# A Nanobody Against a DUF5753 Domain Protein

A phenylalanine set on a helix among glutamates and an arginine is the most distinctive residue of this site. It belongs to the target, a DUF5753 domain-containing protein from Actinomycetes. The binder is a 115-residue nanobody.

Target sequence: MPTKRAELDALLRFYEASQEDIDEIKTLAKGANQRGWWQACRGAVPRWFRRYVGLESAAVEIRTFETELIPGLLQTESYTTAIIEALNPELSGEERDRQVKVRAERQTRLLHGGQTRLLAVVSEGAIRRMVGGPEVMREQLRFLLEVRGPAKLEVQVIPNDAGAHPATGFPFVLLRFPNDVAPTLAHTESLTSAAYHDRQADVDTYTLTFDRLRAAALSPSASAALLEQVVSELESV

Starting nanobody: QLQLVESGGGLVQAGGSMRLSCAASRNIKFLLTGWHRQAPGKQRELVAKIFESYTEYADSVKGRFTISRDNTKNTVYLQMNSLKVEDTAVYYCAAYQFSLDEEYWGQGTQVTVSS

The predicted pose of the binder on its target:
């Protein structure tokens, strides 16, 4: 029997799930009217990320926690560019621009015209890390302030003075799918791998952890005030 | 609160070109913006939209129309080439504000393509 890692060919967790679950998720991915758009990304991003993009496109709710970086769906092009250059400095400009475009396409398709709700919790460290320099970071934070709202996107920040929290050092994503016909999935990444967690006990643990992270975070309005404060501090640099 | 004003429409011969402009009353940098059109007796349809480097076009206009914008002038453009009679419509500028889940529309500009 392959290990959990050997099952990472895209939705491999689906192979360990019942065939009914796998068929439901495949149907949802096709029915998201985005059939083929993430397939067109094939040369631009790794295979494991293409699979994640497919699941992301099918989700009705995405809960994301980040410690060091702004969540990918919330990144500006210049922020994304800076991250890609740090991770893969040998990419050509054309390859990098293709990957940046994939991020913009994911963002636009999910946030405009879709029904997906996004709940993001980020550490204060993520909003203070000077990715791309002060101008890039300032633009990134202004973007968060502009796009957040109660209808589709909530952003909460865990302040540095909150101390330890239940997921210190371990970012993750929860994906919930339509009609409760497919189980919620938790997704985690490392430098060389990604994992999906579909066992109910694991999903329950990540769900409870996310609820606790939201409780430790500033309210949405207080989080916006902190974002404004950090933007103001960057303008003085 | 966002006002959009289209210009550049008019009469053009089939095979010709025309450029539409949409002036916005405030900063559009973080808005999804685009063009829709409504031919007589038909539903309004998307023509093109743009956000950062992402663009999307209706199949009927791919290769002929190009959307762009100038954030310093708060203006969205639609360059229309190789125009066909079926492109005759009122063209509307639109913007979408993510945080409010709200769309804003211009008054429209008539484009008439004669054979």
């Amino acid at each position: 029997m392959p290990t959990k890692r050997a099952e990472l060919d895209a939705l491999l967790r689906f192979y360990e799930a019942s065939q009914e679950d796998i068929d439901e998720i495949k149907t949802l991915a096709k029915g998201a009217n985005q059939r083929g758009w993430w397939q067109a990304c094939r040369g631009a991003v790794p295979r494991w990320f293409r699979r994640y993009v497919g699941l992301e496109s099918a989700a009705v709710e995405i809960r994301t926690f980040e410690t060091e970086l702004i969540p990918g769906l919330l990144q500006t092009e210049s922020y994304t560019t800076a991250i890609i250059e740090a991770l893969n400095p040998e990419l050509s400009g054309e390859e990098r621009d293709r990957q940046v475009k994939v991020r913009a396409e994911r963002q636009t398709r999910l946030l405009h015209g879709g029904q997906t709700r996004l709940l993001a919790v980020v550490s204060e460290g993520a909003i203070r890390r000077m990715v791309g320099g002060p101008e890039v970071m300032r633009e990134q934070l202004r973007f968060l302030l502009e796009v957040r709202g109660p209808a589709k996107l909530e952003v909460q920040v865990i302040p540095n003075d909150a101390g330890a929290h239940p997921a210190t050092g371990f970012p993750f994503v929860l994906l919930r799918f339509p009609n409760d016909v497919a189980p919620t999935l938790a997704h985690t990444e490392s430098l060389t791998s990604a994992a999906y967690h579909d066992r109910q006990a694991d999903v329950d643990t990540y769900t409870l952890t996310f609820d606790r992270l939201r409780a430790a975070a500033l309210s949405p309005s207080a989080s916006a005030a902190l974002l404004e404060q950090v933007v103001s501090e960057l303008e003085s640099v | 609160q966002l006002q959009l004003v289209e210009s550049g429409g008019g009469l053009v011969q089939a095979g010709g070109s025309m450029r539409l402009s949409c002036a916005a009353s405030r900063n559009i940098k973080f808005l999804l913006t685009g063009w829709h059109r409504q031919a007589p007796g038909k539903q309004r349809e998307l023509v093109a939209k743009i956000f950062e480097s992402y663009t999307e076009y209706a199949d009927s206009v791919k290769g002929r129309f190009t959307i762009s914008r100038d954030n310093t002038k708060n203006t969205v453009y639609l360059q229309m080439n190789s125009l066909k009679v079926e492109d005759t419509a009122v063209y509307y500028c639109a913007a979408y504000q993510f945080s409010l889940d709200e769309e804003y529309w211009g008054q429209g500009t008539q484009v008439t393509v004669s054979s």

Numbering runs sequentially along each chain and follows no antibody scheme. Initially, CDR1 lies against the target helix bearing that phenylalanine, Phe143. CDR2 reaches Glu77 and the helix around Thr108, while CDR3 meets Leu111, His112 and Val147.

All structures and outcomes here come from computation, not experiment. Each round mutates the baseline, the best design so far.

## Round 1: Tyr54→Gln/Asp101→Asn

Tyr54, in CDR2, rests on target Ala104, Glu105 and Thr108 and hydrogen-bonds to Arg109. Asp101, in CDR3, only grazes target Lys152. What the pair does to predicted binding, relative to the baseline, is reduce it. The variant has no reliable pose, and the two effects cannot be separated.

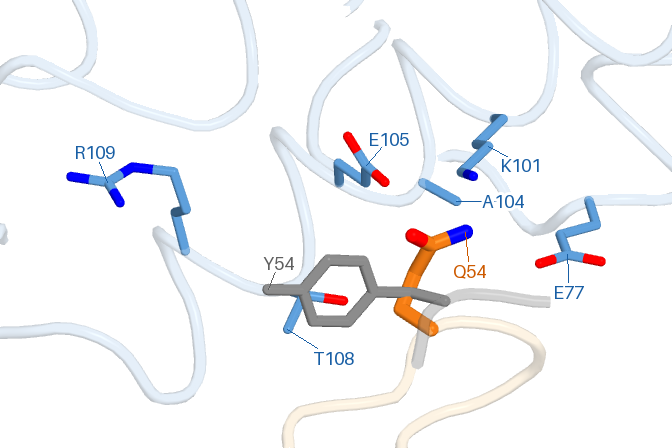
Tyr54→Gln, with the old side chain gray, the new one orange, and target residues including Ala104, Glu105 and Thr108 blue. The close-ups each come from a single predicted structure, whose polar contacts are dashed; the text goes by what most predictions agree on, which may be fewer bonds.

## Round 2: Phe30→Tyr/Ser53→Asp

Phe30, in CDR1, lies against target Glu139, Arg142, Phe143 and Glu146. Ser53, in CDR2, hydrogen-bonds to target Glu77. With both mutations in place, the binder is predicted to underperform the baseline. Its contacts are uncertain, though an aspartate could repel Glu77.

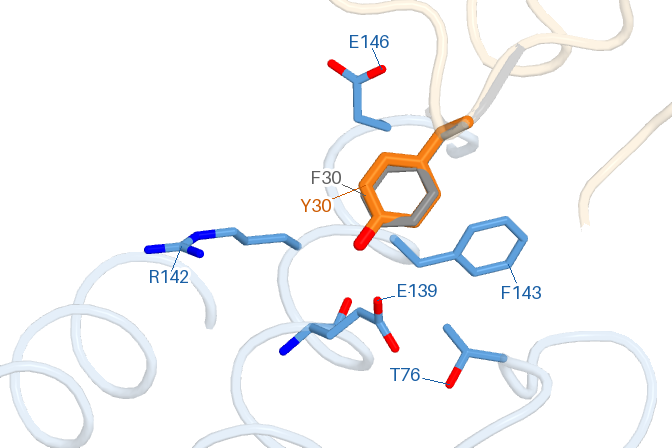
Phe30→Tyr, overlaid on the baseline pose, near target Glu139, Arg142, Phe143 and Glu146.

## Round 3: Phe30→Tyr

Here the only change is a hydroxyl on the ring that meets target Phe143 and its charged neighbors. The variant's computed affinity appears lower than the baseline's. No dependable pose emerges, but the hydroxyl may be crowded, or buried without a partner.

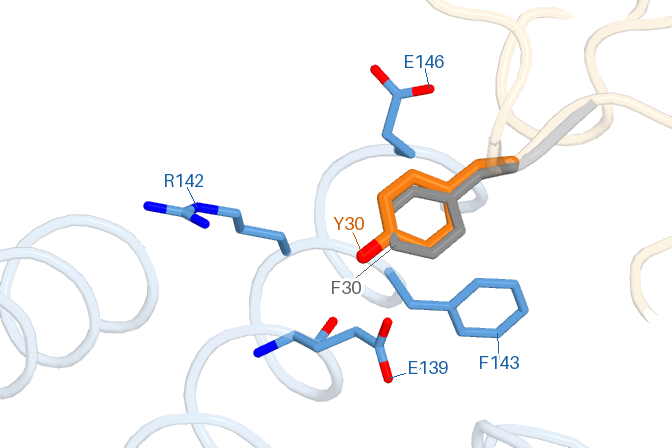
Phe30→Tyr, superimposed on the baseline pose, beside target Arg142, Phe143 and Glu146.

## Round 4: Tyr54→Gln

A flexible amide replaces the ring covering target Ala104, Glu105 and Thr108. The predicted effect of this mutation alone is to reduce binding. Glutamine's placement is unresolved, but it probably cannot cover the helix as a broad, flat ring does.

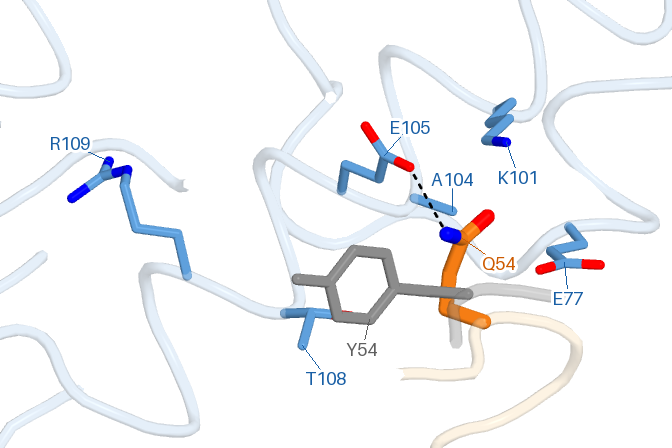
Tyr54→Gln beside target Ala104, Glu105, Thr108 and Arg109.

## Round 5: Ser53→Lys/Asp101→Lys

Long cationic side chains replace the serine bonded to target Glu77 and the aspartate near target Lys152. With both lysines in place, the binder is expected to fall short of the baseline, which remains the starting design. The pose is uncertain; crowding at Glu77 and repulsion from Lys152 are both plausible.

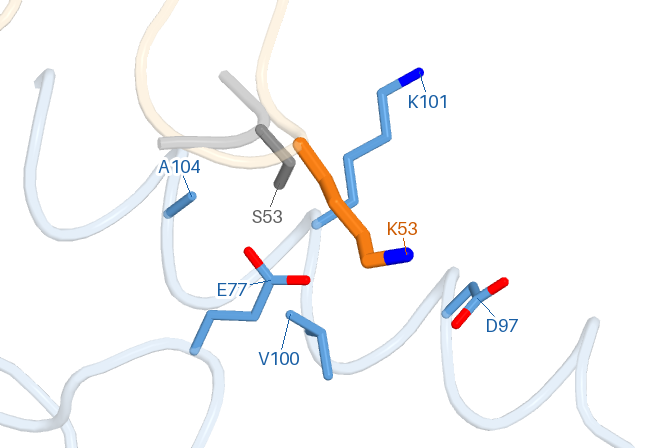
Ser53→Lys near target Glu77, Asp97, Val100 and Lys101.

## Round 6: Ser99→Gly

Ser99, in CDR3, touches target Val147 and hydrogen-bonds to the backbone of Glu146. The variant's predicted affinity is far higher, and it becomes the baseline.

Gly99 merely brushes target Val147, Arg148 and Gly149, and binder Tyr96 loses its hydrogen bond to target Lys152. These contacts do not explain the gain. Glycine may allow a closer approach or a backbone shape that serine disfavors.

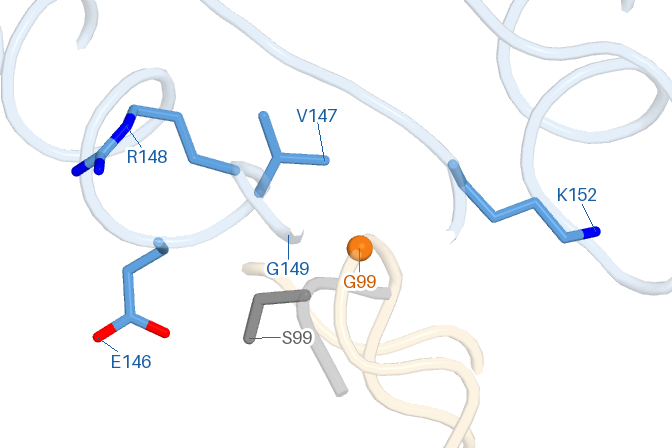
Ser99→Gly beside target Glu146, Val147, Arg148 and Gly149.

## Round 7: Phe98→Tyr

Phe98, in CDR3, sits against target Leu111, His112 and Val147. What the added hydroxyl does to modelled binding is improve it, and the mutation is kept.

Tyr98 lies among target Leu110, Leu111, Lys152 and Leu153, hydrogen-bonding to the backbone of Thr116 and Lys152. Binder Tyr96 now touches target Leu111 and Gly113 and regains its bond to Lys152, while losing one to the Leu111 backbone. Tyrosine likely suits position 98 because this nonpolar recess also offers polar backbone partners.

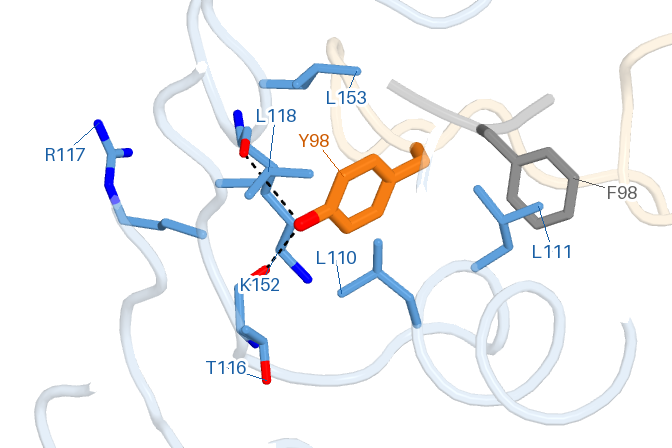
Phe98→Tyr among target Leu110, Leu111, Thr116, Lys152 and Leu153.

## Round 8: Phe51→Asp/Tyr96→Val

Phe51, in CDR2, contacts target Gln107, Leu111 and Phe143. Tyr96, in CDR3, meets target Leu111, Gly113 and Lys152. With both rings replaced, the binder is predicted to underperform the baseline by a wide margin. No trustworthy pose results. A charge against nonpolar surface, the loss of Tyr96's contacts, or both could be responsible.

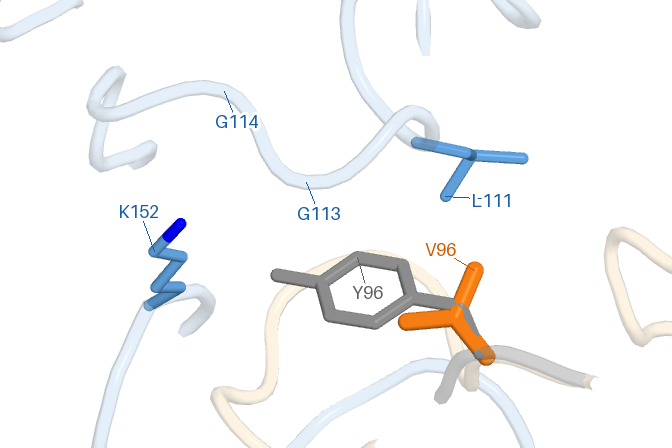
Tyr96→Val, overlaid on the baseline pose, near target Leu111, Gly113 and Lys152.

## Round 9: Phe51→Gly

This mutation removes the side chain facing target Gln107, Leu111 and Phe143. Computed affinity appears lower than the baseline's. Gly51 makes no lasting contact, and binder Glu52 now lies near the like-charged target Glu139. Lost hydrophobic contact is the likeliest cost.

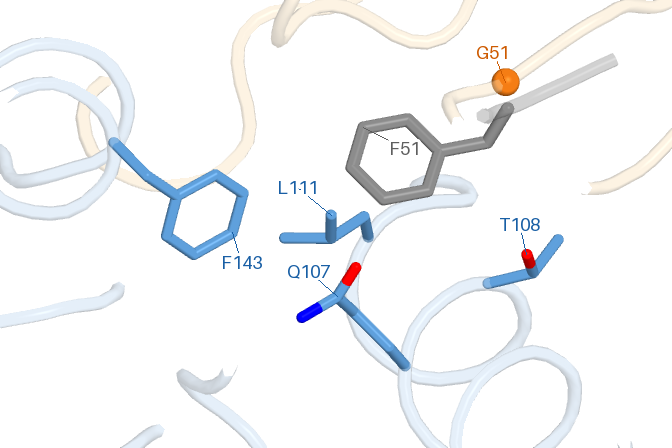
Phe51→Gly opposite target Gln107, Leu111 and Phe143.

## Round 10: Phe51→Met/Tyr96→His

Both outgoing rings touch target Leu111; Phe51 also reaches Gln107 and Phe143, and Tyr96 reaches Gly113 and Lys152. The pair's predicted effect is to improve binding, so both mutations enter the baseline.

Met51 retains contact with target Phe143, while His96 leans on target His112 and hydrogen-bonds to it. Binder Lys49 loses its bond to His112, Tyr98 leaves target Leu110, and Glu52 nears target Glu139. The histidine pairing may outweigh these costs, but neither mutation is tested alone.

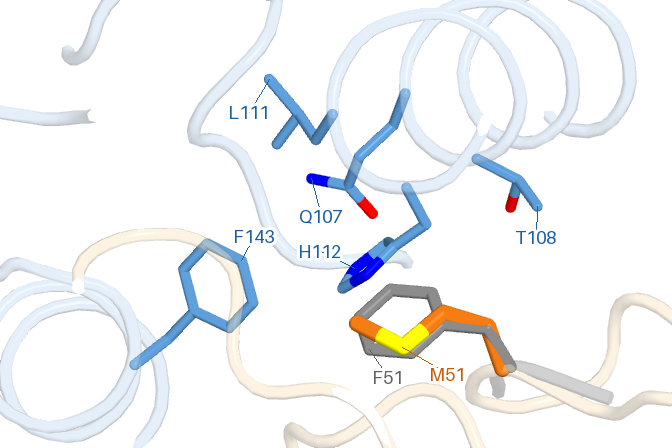
Phe51→Met near target Leu111, His112 and Phe143.

## Round 11: Leu32→His/Met51→Phe

Leu32, in CDR1, touches target His112, and Met51 touches target Phe143. With histidine in place and phenylalanine restored, the binder is predicted to outperform the baseline, and both mutations are carried forward.

His32 spreads across target Thr108, Leu111 and His112, while Phe51 stays on Phe143. Binder Lys49 settles against Thr108 and His112, and Tyr98 recovers target Leu110. Fuller coverage of this helix may explain the gain, which belongs to the pair.

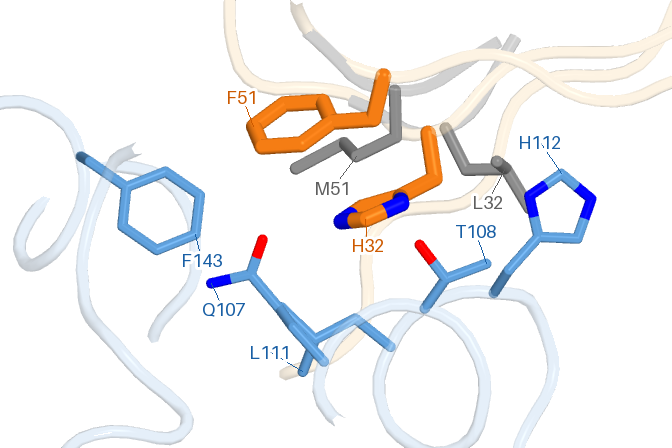
Leu32→His/Met51→Phe with target Thr108, Leu111, His112 and Phe143.

## Round 12: Gly99→Tyr

In the current baseline, Gly99 forms backbone-to-backbone hydrogen bonds with target Val147, Ala151 and Lys152. The variant's expected affinity is far lower. It cannot be placed reliably, but so close a backbone approach probably leaves no room for a ring, consistent with glycine's advantage over even serine.

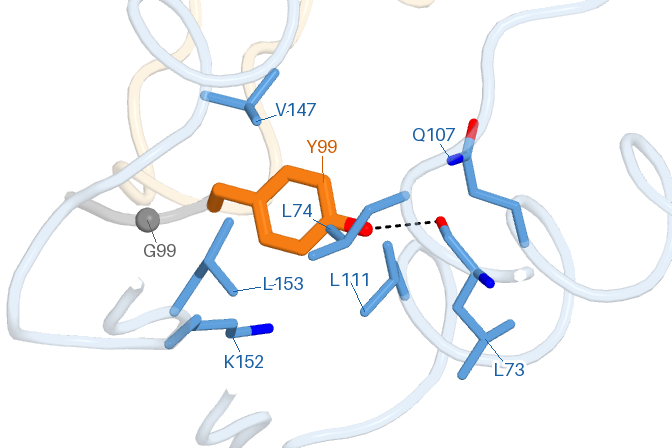
Gly99→Tyr near target Leu111, Val147, Lys152 and Leu153.

## Round 13: Leu100→Phe

Leu100, in CDR3, rests on Gly149 in a target loop. What the larger side chain does to predicted binding is reduce it. Phe100 keeps that contact and adds target Pro150, so the contacts leave the decline unexplained.

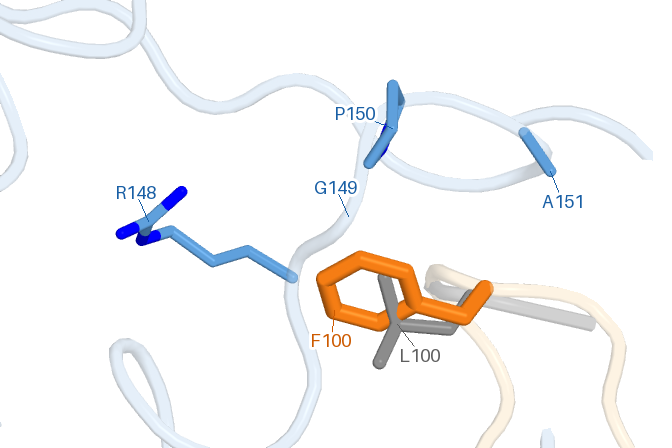
Leu100→Phe beside target Gly149 and Pro150.

## Round 14: Phe30→Val/Ser53→Asp

Phe30 still lies on the target helix around Phe143, and Ser53 still bonds to target Glu77. With these mutations in place, the binder is predicted to fall far below the baseline. Its pose is unresolved. Valine may be too short to replace the ring and aspartate may repel Glu77, but their shares are unknown.

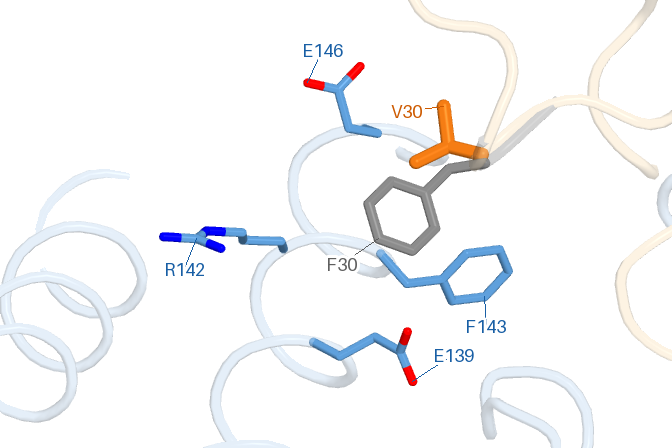
Phe30→Val, overlaid on the baseline pose, near target Glu139, Arg142, Phe143 and Glu146.

## Round 15: Tyr54→Asn

Tyr54 now covers target Lys101, Ala104, Glu105 and Thr108. The variant's computed affinity is far lower than the baseline's. Its contacts cannot be assigned, but asparagine, like glutamine, presumably offers the helix too little surface.

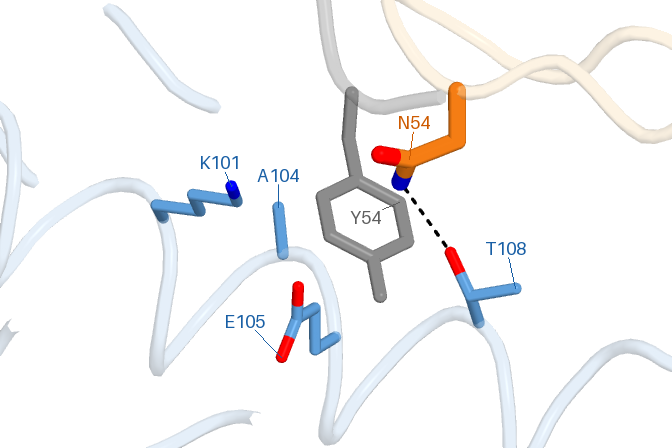
Tyr54→Asn beside target Lys101, Ala104, Glu105 and Thr108.

## What the target wants from a binder

The best design is that of round 11, predicted to bind far better than the start. It carries Leu32→His/Tyr96→His/Phe98→Tyr/Ser99→Gly.

Final nanobody: QLQLVESGGGLVQAGGSMRLSCAASRNIKFLHTGWHRQAPGKQRELVAKIFESYTEYADSVKGRFTISRDNTKNTVYLQMNSLKVEDTAVYYCAAHQYGLDEEYWGQGTQVTVSS

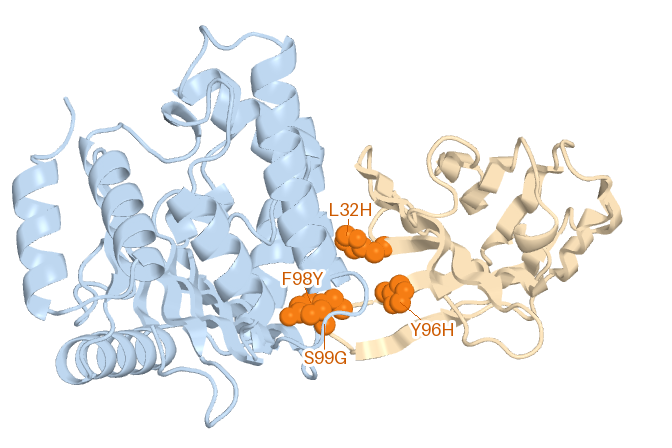
The final complex, with the target pale blue, the binder pale orange, and side chains that differ from the start as orange spheres.

In CDR3, the predictions favor glycine at 99, whose backbone pairs with the target's, and tyrosine at 98, which combines nonpolar contact with hydrogen bonds to the target backbone. Single mutations support both. Histidines at 32 and 96 fit around target His112, although each is supported only as part of a pair.

Elsewhere, the models favor phenylalanine at 30 and a large nonpolar residue at 51, both against target Phe143, and tyrosine at 54 across the helix bearing target Ala104. A small hydrogen-bonding residue at 53 appears to suit target Glu77.

The predictions argue against bulk at 99, amides at 54, glycine at 51, tyrosine at 30 and phenylalanine at 100. Charges at 51 and 53 are suspect, though tried only alongside other mutations. The same added hydroxyl is favored at 98 and disfavored at 30, which suggests that a polar group pays off only where the target offers room and a partner.